The target is a WGR domain-containing protein from Cyanophyceae, and the sequence below may be a single domain of it. The binder is an antibody Fv, a paired heavy-chain and light-chain variable region. Both structures and outcomes here are computed by a structure prediction model, and no experiment has checked them.

Target sequence: MGRIAYQFKLWKSAEWRRGERVYWCEVKQDLFGSWVVLRHWRGVKSGKWGMKETVCESYADAETLFEVVAKRREKRNYVRVEG
Starting design: VH: QVQLPESGPRLVKPSETLSLTCSVSGESIQKLSLAWTWIRQHPGKGLEWIGNIYGTGSTNYSPSLKTRLTISIDTSKNQFYLRLNSATAADTAVYYCARAIGFYSGGTPQAYVIDVWGQGTTVTVSS VL: DIVMTQSPLSLPVTPGEPASISCRSSQSLRLNEVNNSLDWYLQKPGQSPQLLIYLASNRASGVPDRFSGSGSGTYFTLKISRVEAEDVGVYYCMQSLGDLFTFGQGTKVEIK

Modelled complex:
């Protein structure tokens, strides 16, 4: 039994938009301290949304996935507006 | 730096609606992992939670205020709002908006931690 | 509804001496073997509340190591190993289980 170290300084996020669609991606730690990539998307007009949490083995793996997501948003004509 | 200034009328007449705005800067209110919170503090008393709104537009309200309470979000302005209908003198308080970080397990939040508070704004309900 | 009960409600202290505040919940706040849905806040005179301890035992950024939190389940303690004058104010515990937040009544800490 040990204390979980939450390294908030390493947590990061970004937002992309394409018309009325919004996409979020965050690198953060879950309740167990594991590094996760949390993705969230939403159609503003339709109100439909979804999310996906991916548990990563390390911060480096989470950062790698974050960058993959970022490149995919750009390829799909999203514009990065935050993060 | 995340900042959460509250704004709105400081004097509200009984039976009217108490309306406040929280303007969020340095952070998007659409982040799934965050809750946007209203809390109040009556003169000389402790903290009372009012309710939460999430980036999805979902809300959770204090049971004691639920029948009079609406919390809403405007993602284009990065603001969230408090409306409390049928105000009485008992609603006189300092009102805080705040950010809460969600801690997840299996894709659902299990706990929230309030890590950023606004300055607070005093609202008086009086004739 | 989860009821949060703090003790004592008023705590006069002498600078340099330890202080202890307890918080009891009507239901278990345990989330796993390590974490409980219990946080501590300090409201200094004339200020907004600020986070001290989160998930029962984790110090927030910038919080001095004289503050420590412990406990699990239904009983939690905030300790100040050596009280300083700047530690005066009202201390609140809060639970967030089930997305319905509840504060304790507050413990007013003041210099004797």
């Amino acid at each position: 039994m040990g204390r979980i170290a939450y390294q908030f300084k390493l947590w990061k996020s970004a937002e992309w938009r394409r018309g009325e669609r919004v996409y979020w991606c965050e690198v953060k730690q879950d309740l167990f301290g594991s590094w996760v990539v949390l993705r969230h998307w939403r159609g503003v007009k339709s109100g439909k949304w979804g999310m996906k949490e991916t548990v990563c083995e390390s911060y480096a793996d989470a950062e790698t996935l974050f960058e993959v997501v970022a490149k995919r948003r750009e390829k799909r004509n999203y514009v990065r507006v935050e993060g | 730096q995340v900042q959460l200034p509250e704004s709105g009328p400081r004097l509200v007449k009984p039976s009217e609606t108490l309306s406040l705005t929280c303007s969020v800067s340095g952070e998007s209110i659409q982040k799934l992992s965050l809750a946007w919170t209203w809390i109040r503090q009556h003169p000389g008393k402790g903290l009372e939670w009012i309710g939460n709104i999430y980036g999805t537009g979902s809300t959770n309200y204090s049971p004691s205020l639920k029948t009079r309470l609406t919390i809403s979000i405007d993602t284009s302005k990065n603001q969230f709002y408090l409306r409390l209908n049928s105000a009485t003198a008992a609603d006189t308080a300092v009102y805080y908006c705040a950010r809460a970080i969600g801690f997840y397990s299996g894709g659902t939040p299990q706990a929230y931690v309030i890590d950023v508070w606004g300055q607070g704004t005093t609202v008086t309900v009086s004739s | 509804d989860i009821v949060m009960t703090q003790s004592p409600l008023s705590l006069p202290v002498t600078p340099g001496e330890p202080a202890s505040i307890s918080c009891r919940s009507s239901q278990s706040l345990r989330l796993n073997e390590v974490n409980n849905s219990l946080d501590w806040y300090l409201q200094k005179p004339g200020q907004s509340p600020q986070l001290l301890i989160y998930l029962a035992s984790n110090r927030a950024s910038g919080v001095p190591d004289r503050f420590s939190g412990s406990g699990s389940g239904t009983y939690f303690t905030l300790k100040i190993s050596r009280v300083e004058a700047e530690d005066v104010g009202v201390y609140y515990c809060m639970q967030s289980l089930g997305d319905l937040f509840t504060f304790g009544q507050g413990t007013k800490v003041e210099i004797k």

Residues are numbered sequentially along each chain as shown, not by an antibody scheme. The site on the target is a strand-rich face bordered by loops. It mixes aromatic residues (Y6, F8, W11, W24, F32, W49) with acids (E15, E26, E53, E82) and bases (R3, R17, K28, R42), so a binder meets greasy patches and both signs of charge within a short distance. Each variant below is compared with the parent, meaning the best design so far.

Problem: Heavy-chain T56 sits in CDR-H2. What does the mutation T56L do?

Solution: The predicted affinity is essentially unchanged, and the parent stays. T56 rests against target W49. L56 keeps that contact and also reaches target R42. A likely reason for the small effect is that leucine's extra greasy surface gains little beside a charged arginine.

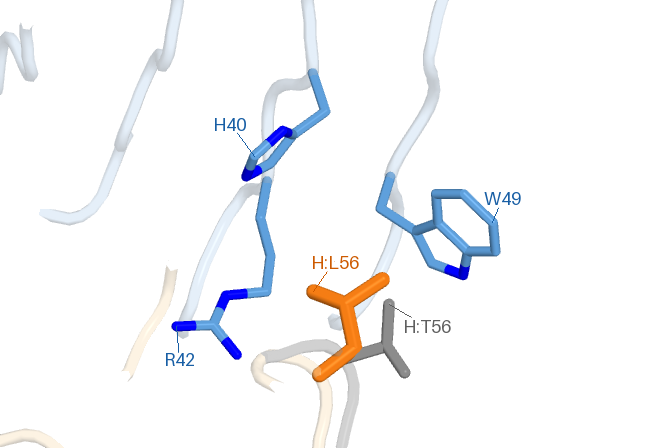
Close-up of heavy-chain T56L with target H40, R42 and W49, the old side chain in gray, the new one in orange and the target in blue. Each close-up shows one of several predicted models, with close polar atoms joined by dashes; the text counts only contacts that most of the models share.

Problem: Light-chain N58 lies in CDR-L2. How does N58H fare?

Solution: No predicted gain or loss appears, so the parent is kept. N58 makes only slight contact with target R3, I4 and Y6. H58 looks busier: its side chain hydrogen-bonds to the backbone of target I4 and it stacks against target Y6. The contacts don't explain why these additions count for so little.

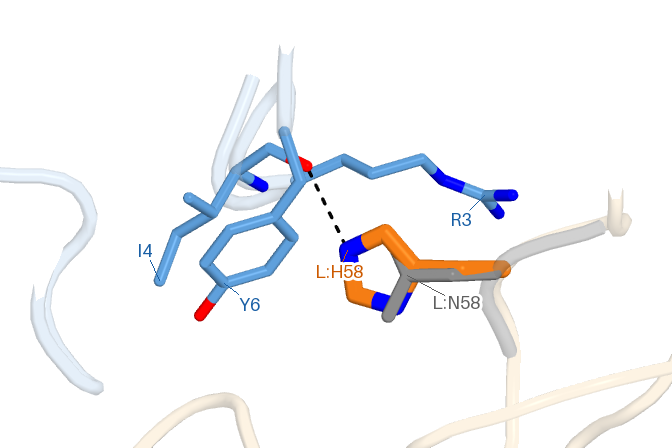
Close-up of light-chain N58H with target R3, I4 and Y6.

Problem: Heavy-chain S33 is in CDR-H1. What follows from S33N, which swaps one small polar residue for a larger one?

Solution: The mutation is computed to be unfavorable, and the parent stands. S33 hydrogen-bonds to target E26 and lies against target K28. For N33 the model settles on no reliable placement, so its contacts can't be read. The loss plausibly reflects the missing link to E26, though that remains uncertain.

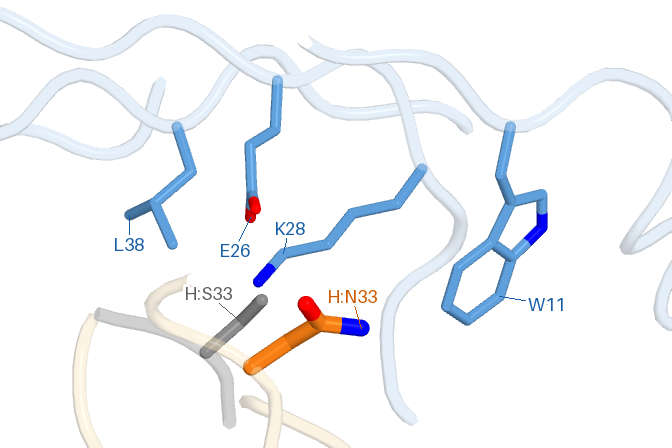
Close-up of heavy-chain S33N with target W11, E26, K28 and L38.

Problem: Heavy-chain G106 belongs to CDR-H3. Does G106A, which adds a single methyl group, matter?

Solution: The modelled interface neither improves nor deteriorates, and the parent remains. Both G106 and A106 only graze target E53. Elsewhere, heavy-chain K31 loses its contact with target W24. A methyl group is small and uncharged, which probably accounts for the quiet result.

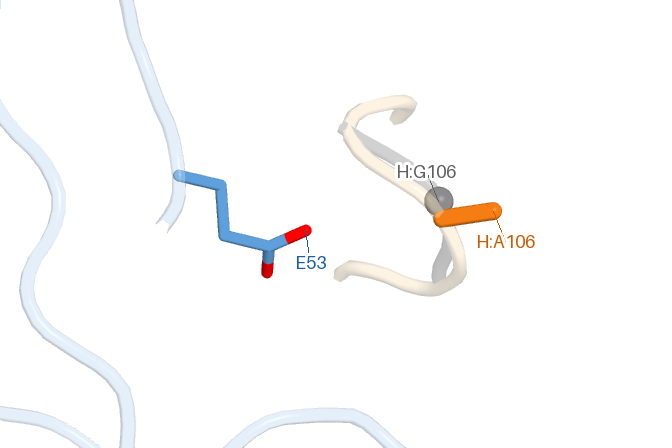
Close-up of heavy-chain G106A with target E53.

Problem: Return to heavy-chain S33 in CDR-H1. What does S33Y, a large aromatic replacement, do?

Solution: Predicted affinity holds level with the parent, which is retained. The hydrogen bond from S33 to target E26 gives way to one made by the backbone of Y33, again to E26, while the ring lies against target W11, E26 and K28. Nearby, heavy-chain S28 touches target E82, and heavy-chain L32 turns from target M51 to E26. Heavy-chain G102 loses its backbone hydrogen bond to target K28. Keeping a link to E26 may be why this variant holds up where N33 does not.

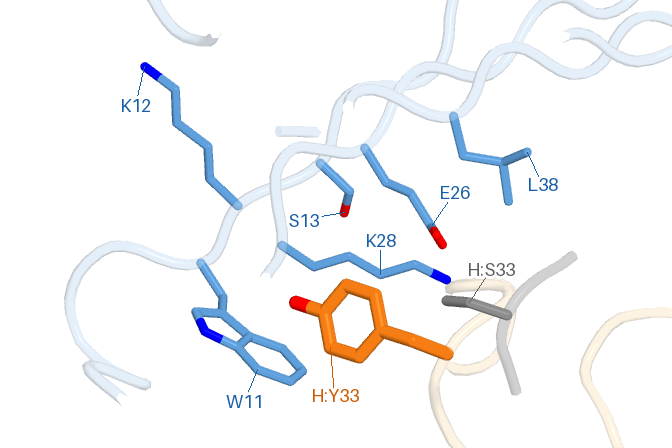
Close-up of heavy-chain S33Y with target W11, K12, S13, E26, K28 and L38.

Problem: Heavy-chain S105 is in CDR-H3. What happens with S105G, which removes the side chain?

Solution: There is a predicted gain, and this variant becomes the parent. S105 packs against target L31, whereas G105 only brushes target L31 and F32. Elsewhere, the side chain of light-chain N32 gains a hydrogen bond to the backbone of target L31, while heavy-chain E27 comes near target E82, a pairing of like charges. One inference is that removing a small polar group from beside greasy L31 costs little and lets neighbors settle better.

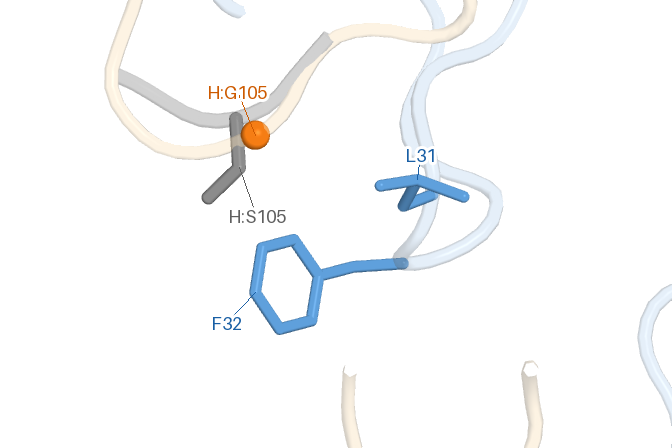
Close-up of heavy-chain S105G with target L31 and F32.

Problem: Heavy-chain Q30 sits in CDR-H1. What does Q30E do, given that it brings in a negative charge?

Solution: The modelled interface improves, and E30 joins G105 in the new parent. Q30 lies against target W24. E30 forms salt bridges with target R17 and R42 and touches target W49, though it also sits near the like charge of target E15. The likely explanation is that attraction to two arginines outweighs repulsion from one glutamate.

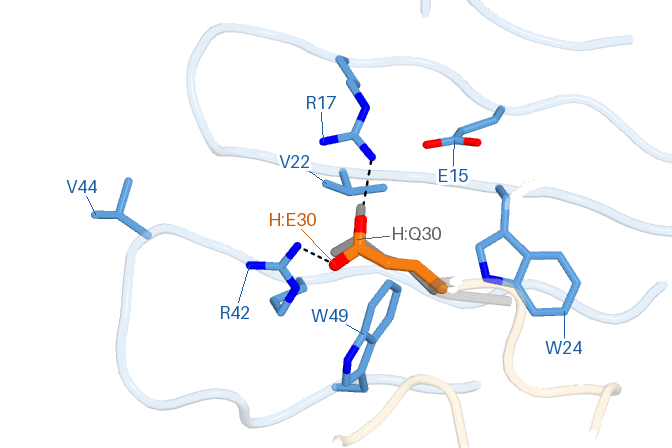
Close-up of heavy-chain Q30E with target E15, R17, V22, W24, R42, V44 and W49.

Problem: Light-chain V34 is in CDR-L1. Can V34H, a polar aromatic residue, replace it?

Solution: Predicted affinity is about the same, so the parent is unchanged. V34 packs on target G2 and I4. H34 keeps I4 and gains a side-chain hydrogen bond to the backbone of G2. The new bond may simply offset the loss of some greasy contact.

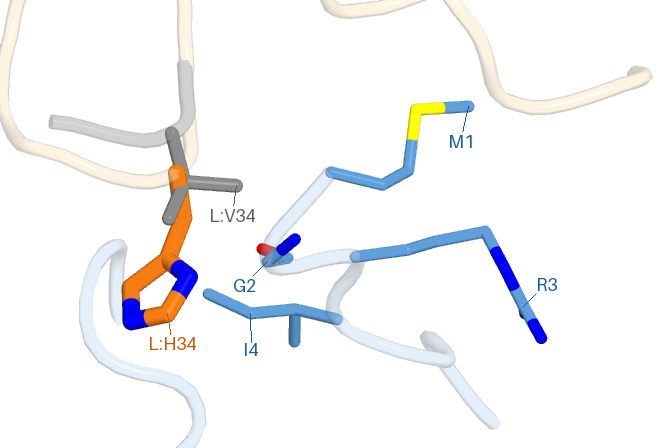
Close-up of light-chain V34H with target M1, G2, R3 and I4.

Problem: Heavy-chain position 30 now holds glutamate. What does E30K, which reverses the charge, do?

Solution: A large predicted loss results, and E30 is kept. The salt bridges to target R17 and R42 disappear, as does the contact with target W49. K30 does form a salt bridge with target E15, but it sits close to the like charge of R17. Light-chain V34 also loses target G2, while heavy-chain I101 gains contact with target W11. The inference mirrors the previous result here: the arginines favor a negative partner, and one bridge to E15 does not compensate.

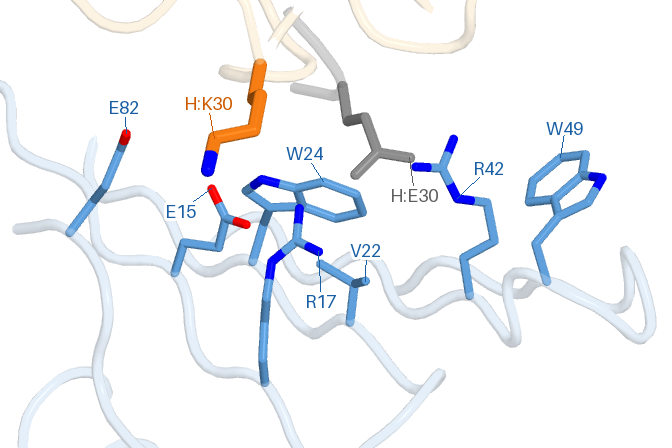
Close-up of heavy-chain E30K with target E15, R17, V22, W24, R42, W49 and E82.

Problem: Heavy-chain N60 lies in CDR-H2. What does N60I change?

Solution: Nothing notable: the variant is predicted to match the parent, which stays. Neither N60 nor I60 makes a steady contact with the target. With the side chain away from the interface, even a switch from polar to greasy would be expected to have little effect on binding.

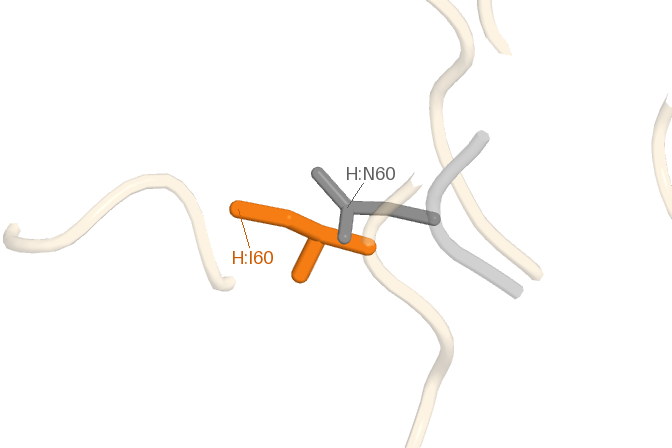
Close-up of heavy-chain N60I, with no target residue close enough to be drawn.

Problem: Consider heavy-chain T56 in CDR-H2 again. What does T56N do?

Solution: The mutation is computed to be favorable, and the parent now carries G105, E30 and N56. Yet T56 packs on target W49, while N56 scarcely meets it. The contacts don't explain the gain; they show only that a firm grip on W49 from this position is not required.

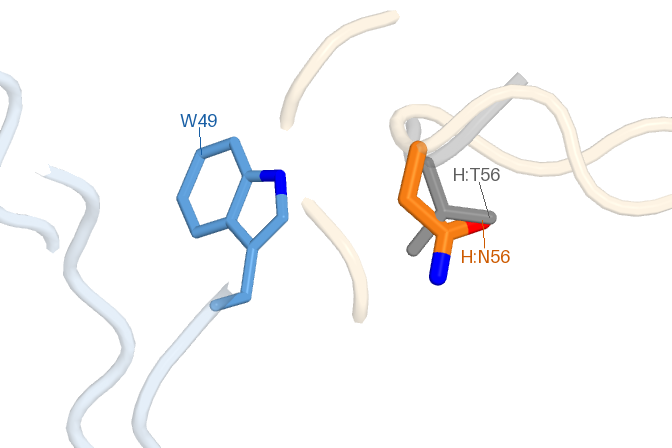
Close-up of heavy-chain T56N with target W49.

Problem: Light-chain V34 in CDR-L1 is trimmed to glycine. How does V34G compare?

Solution: Predicted affinity is lower, and V34 is retained. V34 packs on target I4; G34 has no steady target contact. Neighbors suffer too: light-chain N32 loses its hydrogen bond to the backbone of target L31 and its packing on target F32, and light-chain N35 loses its hydrogen bond to target Y6. Light-chain E33 gains F32, and heavy-chain I101 gains target W11. Since H34 holds level, the position probably needs a side chain that can reach the target.

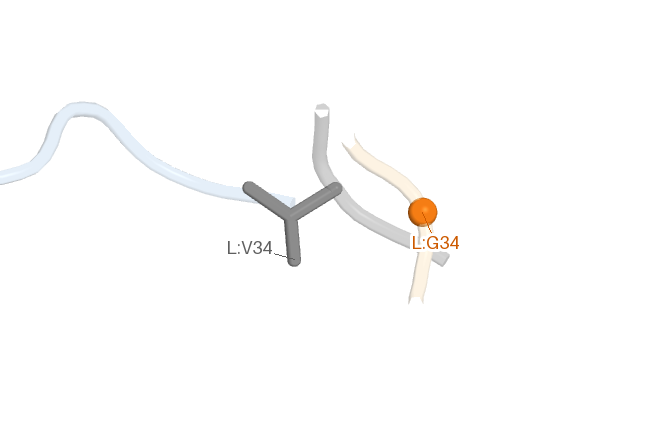
Close-up of light-chain V34G, the old binder laid onto the new pose, with no target residue close enough to be drawn.

Problem: Heavy-chain S28 is in CDR-H1. What does S28N do?

Solution: The modelled interface is rated no differently, and the parent holds. S28 packs on target W24. N28 keeps that contact and adds a hydrogen bond to target E15, while the backbone of light-chain S57 gains one to target R3. Why these extra bonds bring no benefit is not clear from the contacts.

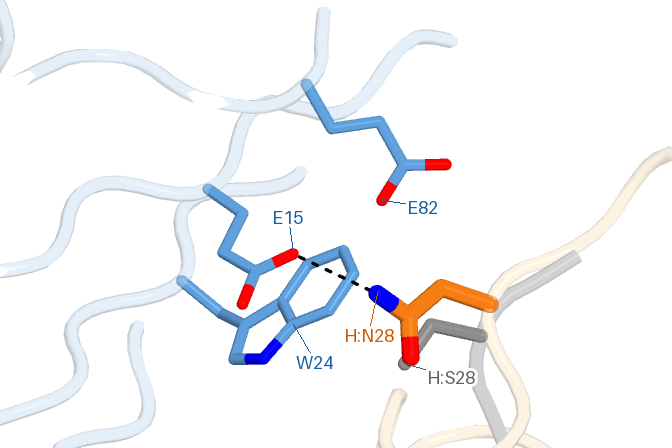
Close-up of heavy-chain S28N with target E15, W24 and E82.

Problem: Heavy-chain G107 is in CDR-H3. What does G107D do, with its added negative charge?

Solution: It leaves predicted affinity roughly where it was, so the parent remains. The backbone of G107 hydrogen-bonds to target E53. D107 gives up that bond and packs on target M51 instead, a contact that may make up for it.

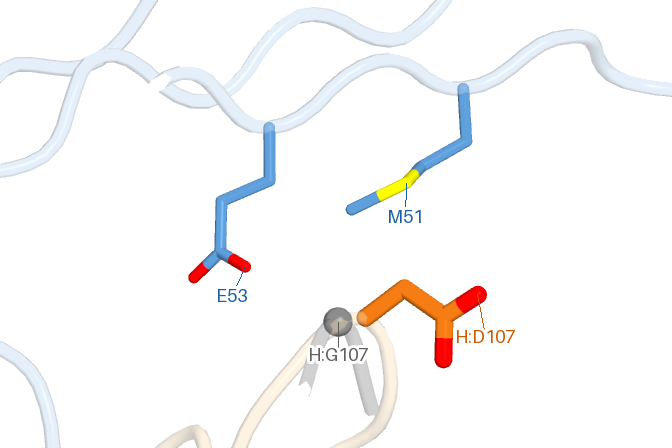
Close-up of heavy-chain G107D with target M51 and E53.

Problem: The same heavy-chain G107 is now replaced by a large aromatic residue. What does G107F do?

Solution: It is computed to be strongly unfavorable, and G107 stays. The backbone hydrogen bond to target E53 is lost, and F107 merely skims target M51 and E53. Contacts do appear elsewhere: heavy-chain E30 meets target W24, N56 packs on target W49, and the backbone of L32 hydrogen-bonds to target H40. D107 loses the same E53 bond without harm, so the bulk of phenylalanine is the likelier culprit.

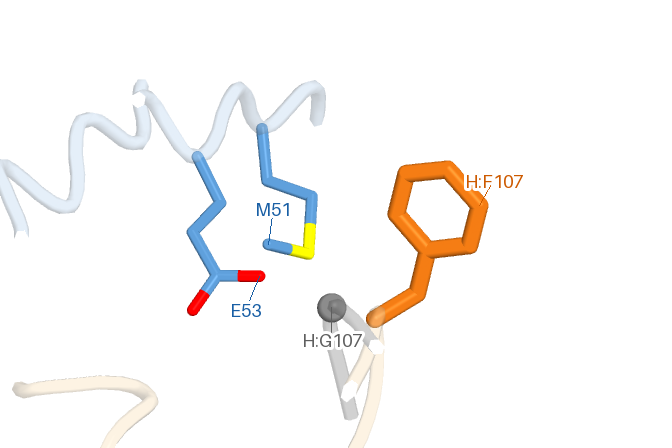
Close-up of heavy-chain G107F with target M51 and E53.

The best design overall therefore carries heavy-chain S105G, Q30E and T56N, and its predicted affinity is far higher than that of the starting design.

Final design: VH: QVQLPESGPRLVKPSETLSLTCSVSGESIEKLSLAWTWIRQHPGKGLEWIGNIYGNGSTNYSPSLKTRLTISIDTSKNQFYLRLNSATAADTAVYYCARAIGFYGGGTPQAYVIDVWGQGTTVTVSS VL: DIVMTQSPLSLPVTPGEPASISCRSSQSLRLNEVNNSLDWYLQKPGQSPQLLIYLASNRASGVPDRFSGSGSGTYFTLKISRVEAEDVGVYYCMQSLGDLFTFGQGTKVEIK

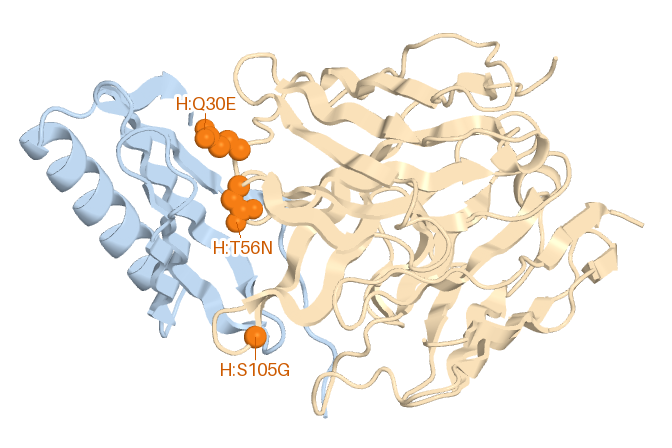
The whole final complex, with the target in pale blue, the binder in pale orange and the side chains that differ from the start as orange spheres.

What does this target want from a binder? At heavy-chain position 30, the predictions favor a negative side chain facing target R17 and R42, and they warn clearly against a positive one. At heavy-chain position 33, they favor keeping a link to target E26: serine and tyrosine manage it, while asparagine finds no settled place. At heavy-chain position 105, glycine is favored over serine, and at position 107 a bulky aromatic should be avoided, though aspartate is tolerated. At heavy-chain position 56, asparagine is favored over threonine for reasons the contacts leave open, while leucine brings no gain. Light-chain position 34 needs a side chain that reaches target I4, either valine or histidine, not glycine.

Other contacts appear central in the final model but are untested here. Heavy-chain F103 fills a greasy patch of target Y6, F8, W11 and L31, the backbone of heavy-chain Y104 pairs with that of L31, and light-chain N35 hydrogen-bonds to Y6 and to the backbone of L31. Keeping an aromatic residue and a polar one in those places is a sensible default, not a demonstrated rule. Finally, added contacts alone are a poor guide: several variants gain them without any predicted benefit.